Interviewer: The starting design is an antibody Fv against bacterial ribose 5-phosphate isomerase B. The target sequence is: MIVLGSDHGGFELKEAIMKHLKEQGKEFIDVGCYNTDSVDYPIIAKKLCSKITSKEAEIGILCCGTGIGMSMVANKIRGIRAACCSDTFSARLTRMHNNANVLCLGGRVLGIGLALDLVDNFLNAEFEGGRHQRRVDMFED

The Fv begins as: VH: EVHLLESGGNLVQPGGSLRLSCAASGFEFDDYYMSWVRQAPGKGLEWVSGVFSLGGRKDYADAVKGRFTITRDNSKNTLYLQMNSLRAEDTAIYYCAKRDWGVAPPVLVSWGQGTLVTVSS VL: DIQMTQSPSSLSASVGDRVTITCQASQDIFDDVAWYQQKPGKAPELRIYDAANLHTGVPSRFSGSGSGTDFTFTISSLQPEDIATYYCQQTFLMRTTFGPGTKVDIK

Predicted starting complex, target first:
């Protein structure tokens, strides 16, 4: 299960991602926001991450203006590994090597086409384990 | 216009079985999470079960788990609830309900009129 | 699972009165509360979602507030057509739960 969230700055990007996922036949949960009215992005990030830590979802996508603030909030939550990405290579490798479970995207940074490519690279990649697991285990020790 | 029409409610004996149907129209049925909610006479609302748009994930209230099965047929725009091992406490009006986009999936925006299930000897 | 409680279980008020109903969750659910109005003999109707957002077409006399575990539903000026039972719902988990309901009558 995929969970999505955005503040008002990432709202249009999140809507485009949801349309893209529907076209691929993928199911998802949207935790907001639901319009362009201003919201506090830390609340959205915490709500999304709670879906992952509670096991209602395995993978999250957070959108805001830059994606950076979302990643900062998400990474304070135990069990969350959030990556703010602006290129497809980083989006793929953060899944493969860092076992990232949250992708953070900037709606004011990325064009829609590139953002959808990041989403596809992130969701379609698999964590490689092995040496990477040992390093990931050090994140919260 | 969204329309949900429940059917199949009946009088059944304890231990019996019944299948409810909900015919849906006025929206793209295969895009939406669907739910069953029940209400015993003179009592409050109780969520029973829900199913994601492609039928891959199904959720049940503890009171019905193992006895009820939610299914959907997206080719027929129909939601089903198979109820087995019925008990007197399953007596209720059963509502079919639908979310909308722009709200959390458990939020129930459109409701049918309900169908009455009575479990009595 | 998340338990939802409501207070009061019933109330009577005069036309024009401010009516307040409270709902409490057994754990932090952020703003993931919906409120429903059920008139006698009818299916429930959504009034509020995400604690404070009015559903389309809902009169402005209805409002909601709260976050975390404590939530409030308010009718600023009770009208005769507002006679109903009101339910809160936690919408945080897919395994959603309703509060027990609050019956609102006119004196």
């Amino acid at each position: 299960m995929i969970v999505l969230g955005s503040d008002h700055g990432g709202f249009e990007l999140k809507e485009a991602i949801m349309k893209h996922l529907k076209e691929q036949g993928k199911e998802f949960i949207d935790v907001g926001c639901y319009n362009t009215d201003s919201v506090d992005y830390p609340i959205i990030a915490k709500k999304l991450c709670s879906k992952i830590t509670s096991k209602e979802a395995e993978i999250g996508i957070l959108c805001c203006g830059t994606g950076i603030g979302m990643s900062m909030v998400a990474n304070k939550i135990r069990g969350i590994r959030a990556a703010c990405c602006s290129d497809t290579f980083s989006a793929r490798l953060t899944r493969m090597h860092n076992n990232a479970n949250v992708l953070c995207l900037g709606g004011r940074v990325l064009g829609i086409g590139l953002a959808l490519d990041l989403v596809d690279n992130f969701l379609n990649a698999e964590f490689e384990g092995g040496r990477h697991q040992r390093r990931v285990d050090m994140f919260e020790d | 216009e969204v329309h949900l029409l429940e059917s199949g409610g009946n009088l059944v004996q304890p231990g019996g079985s019944l299948r409810l149907s909900c015919a849906a129209s006025g929206f793209e049925f295969d895009d939406y999470y669907m739910s069953w909610v029940r209400q015993a006479p003179g009592k409050g609302l109780e969520w029973v079960s829900g199913v994601f748009s492609l039928g891959g994930r199904k959720d049940y209230a503890d009171a019905v788990k193992g006895r009820f099965t939610i299914t959907r047929d997206n080719s027929k725009n129909t939601l089903y609830l198979q109820m087995n091992s019925l008990r007197a406490e399953d007596t209720a009006i059963y509502y079919c309900a639908k979310r909308d986009w722009g709200v959390a999936p458990p939020v129930l925006v459109s409701w049918g009129q309900g169908t009455l299930v009575t479990v009595s000897s | 699972d998340i338990q939802m409680t409501q207070s009061p279980s019933s109330l009577s008020a005069s036309v024009g009165d401010r009516v307040t109903i409270t709902c409490q969750a057994s754990q932090d659910i952020f703003d993931d509360v919906a409120w429903y109005q059920q008139k006698p003999g009818k299916a429930p109707e959504l009034r509020i979602y995400d604690a404070a957002n009015l559903h389309t077409g809902v009169p402005s006399r209805f409002s909601g507030s709260g976050s975390g575990t404590d939530f409030t539903f308010t009718i600023s000026s009770l009208q005769p057509e507002d006679i109903a039972t009101y339910y809160c719902q936690q919408t945080f988990l897919m395994r959603t739960t309703f509060g027990p309901g609050t019956k609102v009558d006119i004196k």

How does it sit?

Designer: All structures and outcomes here are computed, with no experimental support. H: and L: mark the binder's heavy and light chains, each numbered sequentially.

In CDR-H2, H:Phe52 lies against target Met1, Glu27 and Ile29, with H:Leu54 and H:Arg57 making contacts alongside. CDR-H3 reaches the strand residues Phe28 and Ile29 and a loop at Tyr34. The light chain covers the target helix bearing Lys46, Lys47, Ser50 and Lys51, and extends to Glu56 in the following loop.

Interviewer: What does L:Phe30Trp do?

Designer: This CDR-L1 phenylalanine rests on target Lys46, Lys47 and Ser50. Replacing it brings a large predicted loss. No reliable pose emerges, but the larger indole may not fit against the helix.

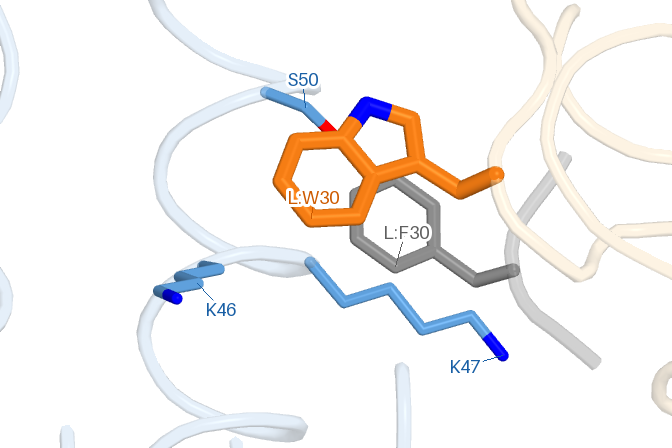
L:Phe30Trp beside target Lys46, Lys47 and Ser50, with the old side chain gray, the new one orange and target residues blue. Here and below, any dashes link polar atoms that lie close in one sampled model; only those that persist from model to model count as bonds in the text.

Interviewer: And the same substitution in the heavy chain, H:Phe52Trp?

Designer: The original ring spans target Met1, Glu27 and Ile29. This design comes out behind in the prediction. Its placement is uncertain, so I can only infer that the patch has little room for extra bulk.

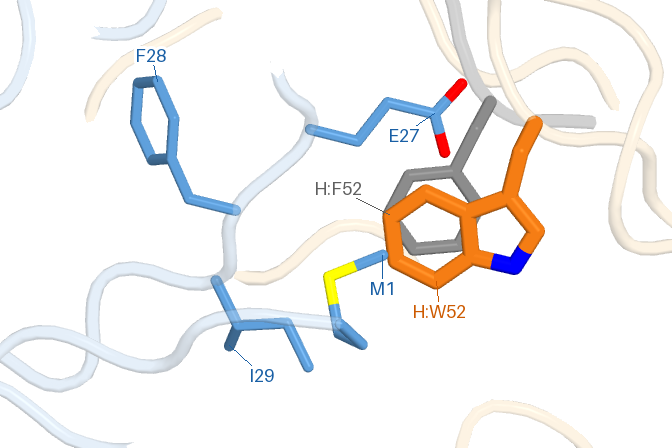
H:Phe52Trp with target Met1, Glu27, Phe28 and Ile29.

Interviewer: What about L:Asp32Pro?

Designer: That CDR-L1 aspartate forms a salt bridge with target Lys47. The mutation is predicted to be severely damaging, and leaves no dependable pose. Proline cannot pair with lysine and also restricts the backbone, and either could contribute.

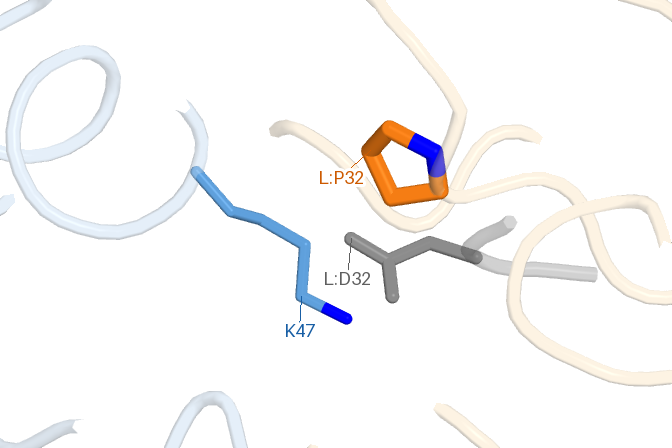
L:Asp32Pro with target Lys47.

Interviewer: How does H:Ser53Gly/H:Arg57Lys/H:Val103Leu fare?

Designer: The serine grazes target Glu27, and the valine grazes Tyr34. The arginine lies on target Met1 and hydrogen-bonds to the Glu56 backbone. Together, the mutations are predicted to impair binding, with no settled pose. A looser loop or lysine's shorter reach might matter, but the effects cannot be separated.

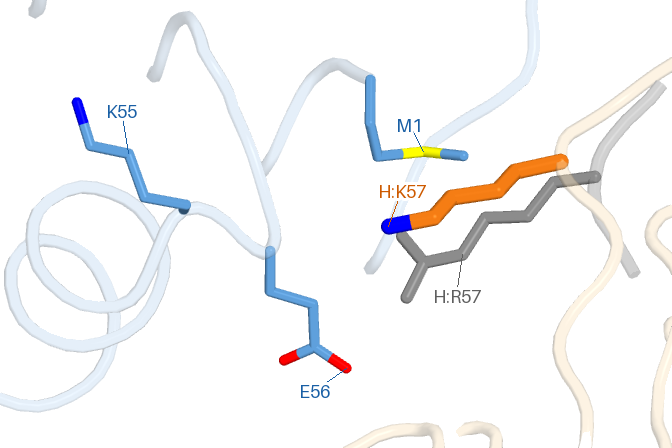
H:Arg57Lys with target Met1, Lys55 and Glu56.

Interviewer: What happens with L:Phe92Trp?

Designer: This CDR-L3 residue sits against target Ser50 and Lys51, with a backbone hydrogen bond to the latter. The variant is a poorer predicted binder. Its contacts cannot be assigned confidently, though a wider ring could push the loop away from the helix.

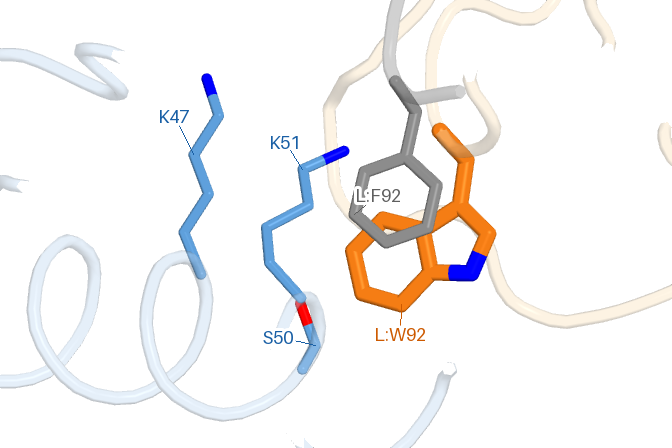
L:Phe92Trp with target Lys47, Ser50 and Lys51.

Interviewer: And H:Pro105Gly?

Designer: The proline in CDR-H3 leans on target Ile29. Glycine gives a predicted loss and an uncertain pose, plausibly because it removes both a nonpolar contact and a restraint on the loop. The starting design remains the running best.

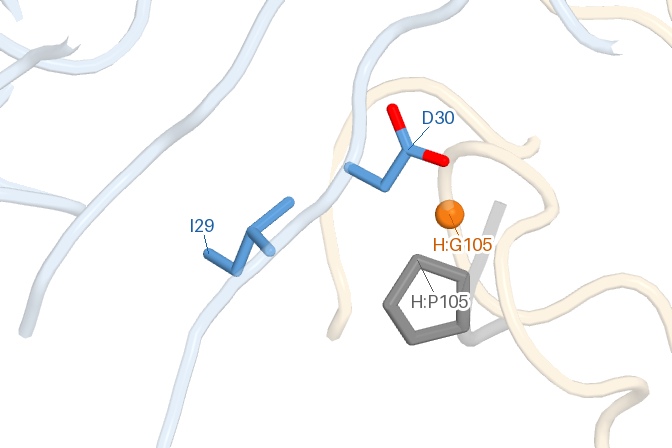
H:Pro105Gly laid onto the earlier design's pose, with target Ile29 and Asp30.

Interviewer: What does L:Leu93Arg change?

Designer: This CDR-L3 leucine rests against target Glu56. Arginine is predicted to improve binding and joins the running best. It keeps that contact and adds a salt bridge, while H:Arg57 also settles against Glu56. Pairing with the acid probably outweighs the like charge of nearby target Lys51.

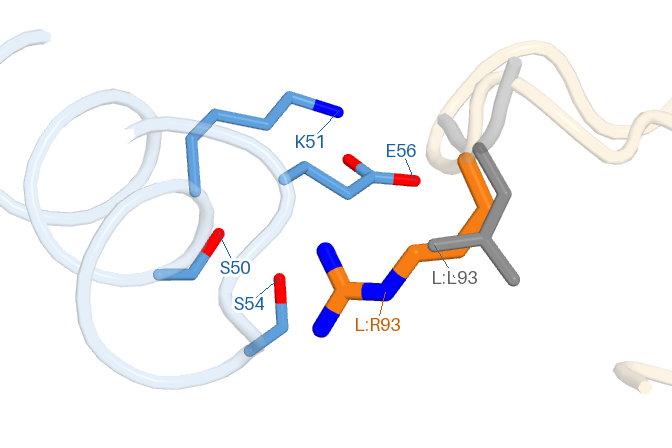
L:Leu93Arg with target Ser50, Lys51, Ser54 and Glu56.

Interviewer: On that background, what about L:Asp31Asn?

Designer: This CDR-L1 aspartate also forms a salt bridge with target Lys47. The mutation is predicted to be tolerated, without a gain, and is not kept. Asparagine hydrogen-bonds to the same lysine, which may suffice while L:Asp32 supplies a charge.

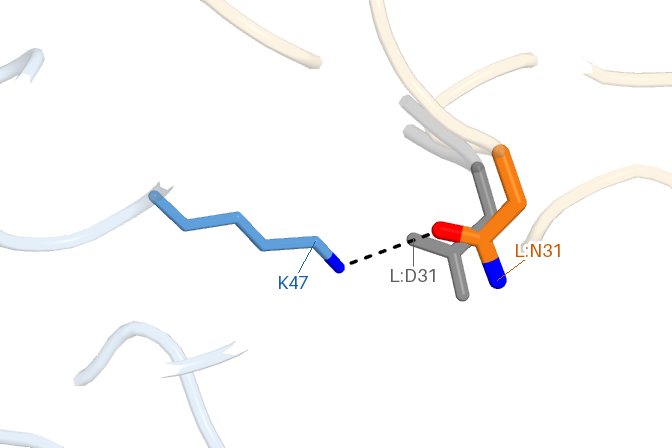
L:Asp31Asn with target Lys47.

Interviewer: And H:Leu54Ser?

Designer: The leucine covers target Gly25 and Glu27, with a backbone hydrogen bond to Glu27. The prediction comes out level, so leucine stays. Serine keeps that bond and adds another to Glu27, perhaps offsetting the lost packing. Elsewhere, H:Arg57 stops resting on target Glu56, and H:Ala104 loses its backbone hydrogen bond to target Tyr34.

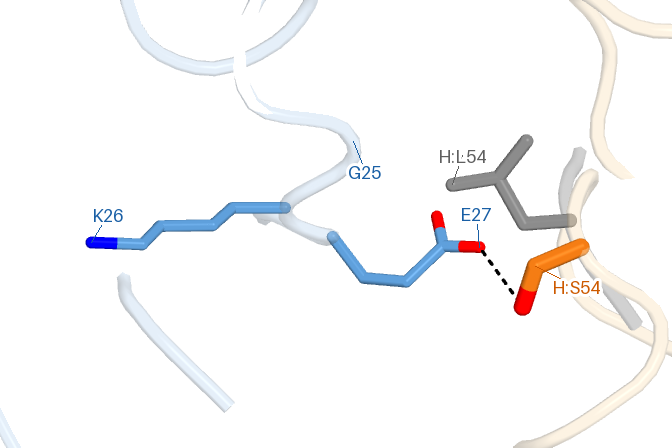
H:Leu54Ser with target Gly25, Lys26 and Glu27.

Interviewer: How about H:Gly56Lys, in the same loop?

Designer: The glycine only brushes target Glu27. Lysine brings a predicted gain and is carried forward. It lies along Glu27, makes a backbone hydrogen bond with it, and bonds to the target Gly25 backbone. This closer hold seems to outweigh the loss of H:Arg57's packing on target Glu56, H:Pro105's on Ile29, and H:Ala104's bond to Tyr34.

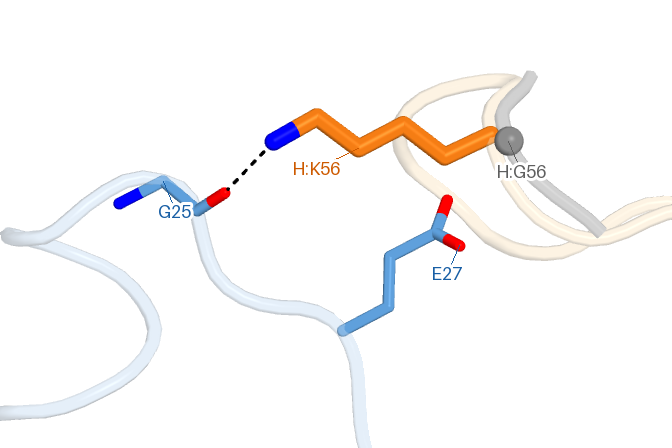
H:Gly56Lys with target Gly25 and Glu27.

Interviewer: What comes of H:Phe52Leu/H:Ser53Pro/H:Pro106Tyr?

Designer: Beforehand, the phenylalanine covers target Met1, Glu27 and Ile29, the serine skims Glu27, and the CDR-H3 proline has no stable target contact. The combination comes out ahead in the prediction and becomes the running best.

Leucine covers the same patch, H:Pro53 still only skims Glu27, and H:Tyr106 lies against target Glu56 and hydrogen-bonds to it. H:Arg57 gains a salt bridge with target Glu58, and H:Pro105 returns to Ile29. Meanwhile, H:Gly55 loses a backbone hydrogen bond to target Glu27, and L:Arg93 loses its packing and salt bridge with Glu56. The tyrosine's reach or a stiffer CDR-H2 could help, but no mutation can be credited alone.

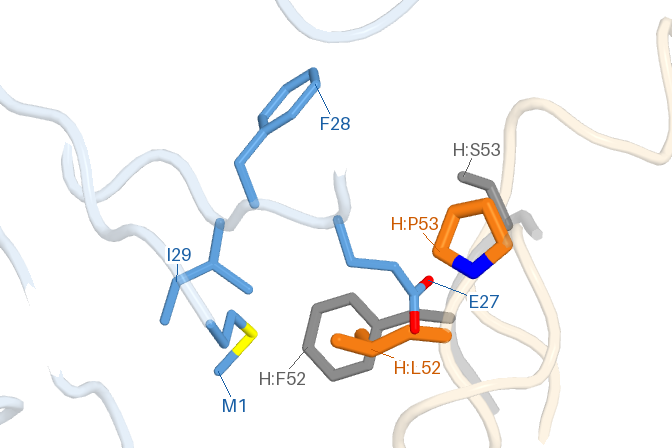
H:Phe52Leu/H:Ser53Pro with target Met1, Glu27, Phe28 and Ile29.

Interviewer: And H:Trp101Arg?

Designer: This CDR-H3 tryptophan lies against target Phe28. The arginine design is a better predicted binder and takes over as the running best. It trades that packing for a salt bridge with target Glu15. H:Asp30 also pairs with target Lys22, and L:Arg93 regains its bridge to Glu56, although H:Tyr106 loses its packing there. Charge pairing appears to suit this edge of the site better than the aromatic contact.

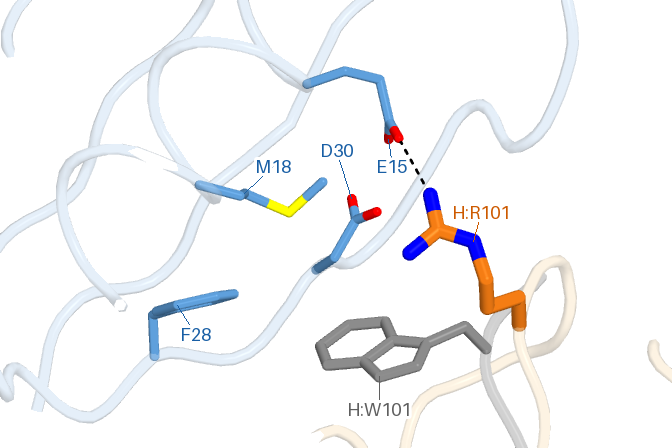
H:Trp101Arg with target Glu15, Met18, Phe28 and Asp30.

Interviewer: What does H:Val103Tyr do?

Designer: The valine makes only glancing contact with target Tyr34. Predicted binding is about the same, so valine stays. Tyrosine engages Tyr34 no more closely, suggesting a peripheral position. H:Tyr106 regains packing on target Glu56, while L:Phe92 loses it on Lys51.

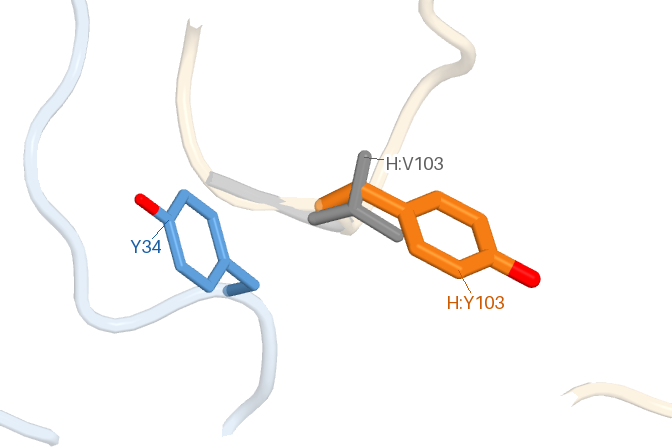
H:Val103Tyr with target Tyr34.

Interviewer: What about H:Val107Leu?

Designer: This CDR-H3 valine has no lasting contact with the target. The mutation is predicted to be neutral and is not kept. Leucine makes no lasting contact either. H:Val103 gains a backbone hydrogen bond to target Tyr34, and H:Tyr106 settles against Ile29 and Glu56, so the contacts do not explain the unchanged outcome.

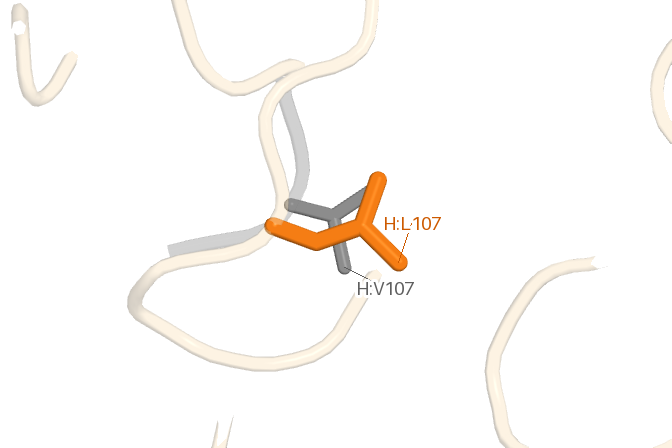
H:Val107Leu, with no target residue close enough to be drawn.

Interviewer: How does L:Arg93Thr compare?

Designer: The arginine now bridges to target Glu56 and hydrogen-bonds to Ser54, while still close to Lys51. The designs come out even in the prediction, and arginine is retained. Threonine only grazes Lys51 and Glu56, and H:Tyr106 regains packing on Glu56. Relief of charge repulsion may balance the lost bonds, especially with the tyrosine now serving that acid.

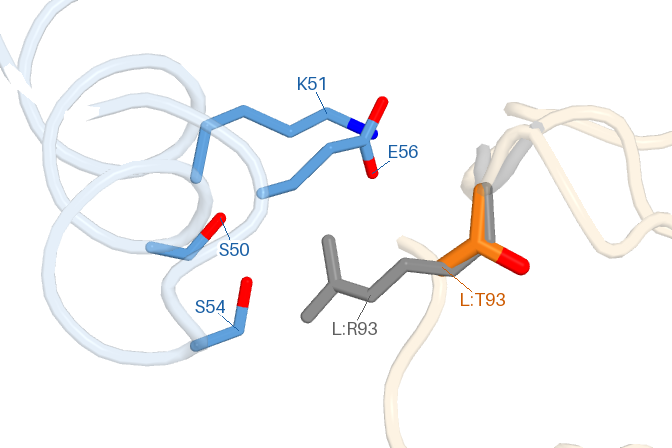
L:Arg93Thr with target Ser50, Lys51, Ser54 and Glu56.

Interviewer: And H:Leu54Trp?

Designer: Here the leucine lies across target Gly25, Lys26 and Glu27, with its backbone hydrogen bond to Glu27. Tryptophan is predicted to impair binding and is dropped. It exchanges the Lys26 contact for one with target Lys22 and keeps the rest, while H:Tyr106 gains packing on Glu56. These contacts offer no clear cause, though the bulk may strain the loop where smaller residues fit.

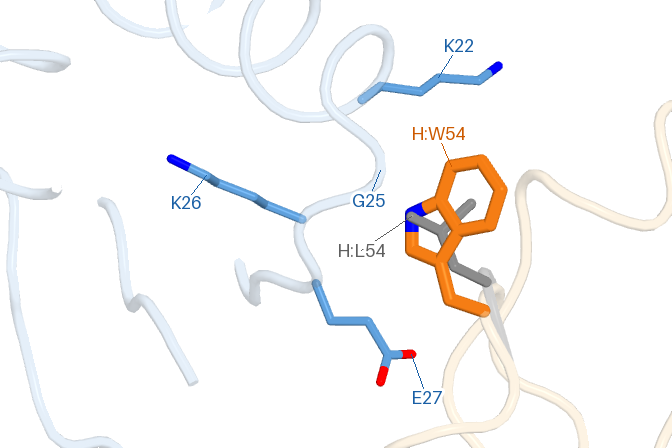
H:Leu54Trp with target Lys22, Gly25, Lys26 and Glu27.

Interviewer: Which design is best overall?

Designer: The one carrying H:Phe52Leu/H:Ser53Pro/H:Gly56Lys/H:Trp101Arg/H:Pro106Tyr/L:Leu93Arg. It shows a large predicted gain over the start and has a confidently modelled interface. Its sequence is: VH: EVHLLESGGNLVQPGGSLRLSCAASGFEFDDYYMSWVRQAPGKGLEWVSGVLPLGKRKDYADAVKGRFTITRDNSKNTLYLQMNSLRAEDTAIYYCAKRDRGVAPYVLVSWGQGTLVTVSS VL: DIQMTQSPSSLSASVGDRVTITCQASQDIFDDVAWYQQKPGKAPELRIYDAANLHTGVPSRFSGSGSGTDFTFTISSLQPEDIATYYCQQTFRMRTTFGPGTKVDIK

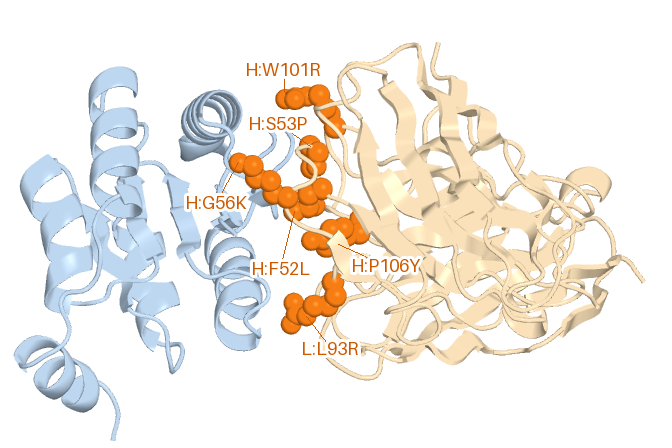
The final complex, with the target pale blue, the binder pale orange and side chains that differ from the start as orange spheres.

Interviewer: So what does this target want from a binder?

Designer: The predictions favor a close CDR-H2 fit along target Gly25 to Ile29, surrounded by complementary charges. That means a moderate-sized hydrophobe like H:Leu52, the long side chain of H:Lys56 beside Glu27, and H:Pro105 over Ile29. H:Arg101 and H:Arg57 meet target Glu15 and Glu58, while H:Asp30 and H:Asp31 meet Lys22. Target Glu56 takes polar partners in H:Tyr106 and L:Arg93, though that arginine is replaceable in the final setting.

On the lysine-rich helix, the predictions favor keeping L:Phe30 and L:Phe92 for packing and L:Asp32 opposite target Lys47, while L:Asp31 can give way to a neutral amide. They argue against tryptophan at L:30, L:92, H:52 or H:54, proline at L:32, and glycine at H:105.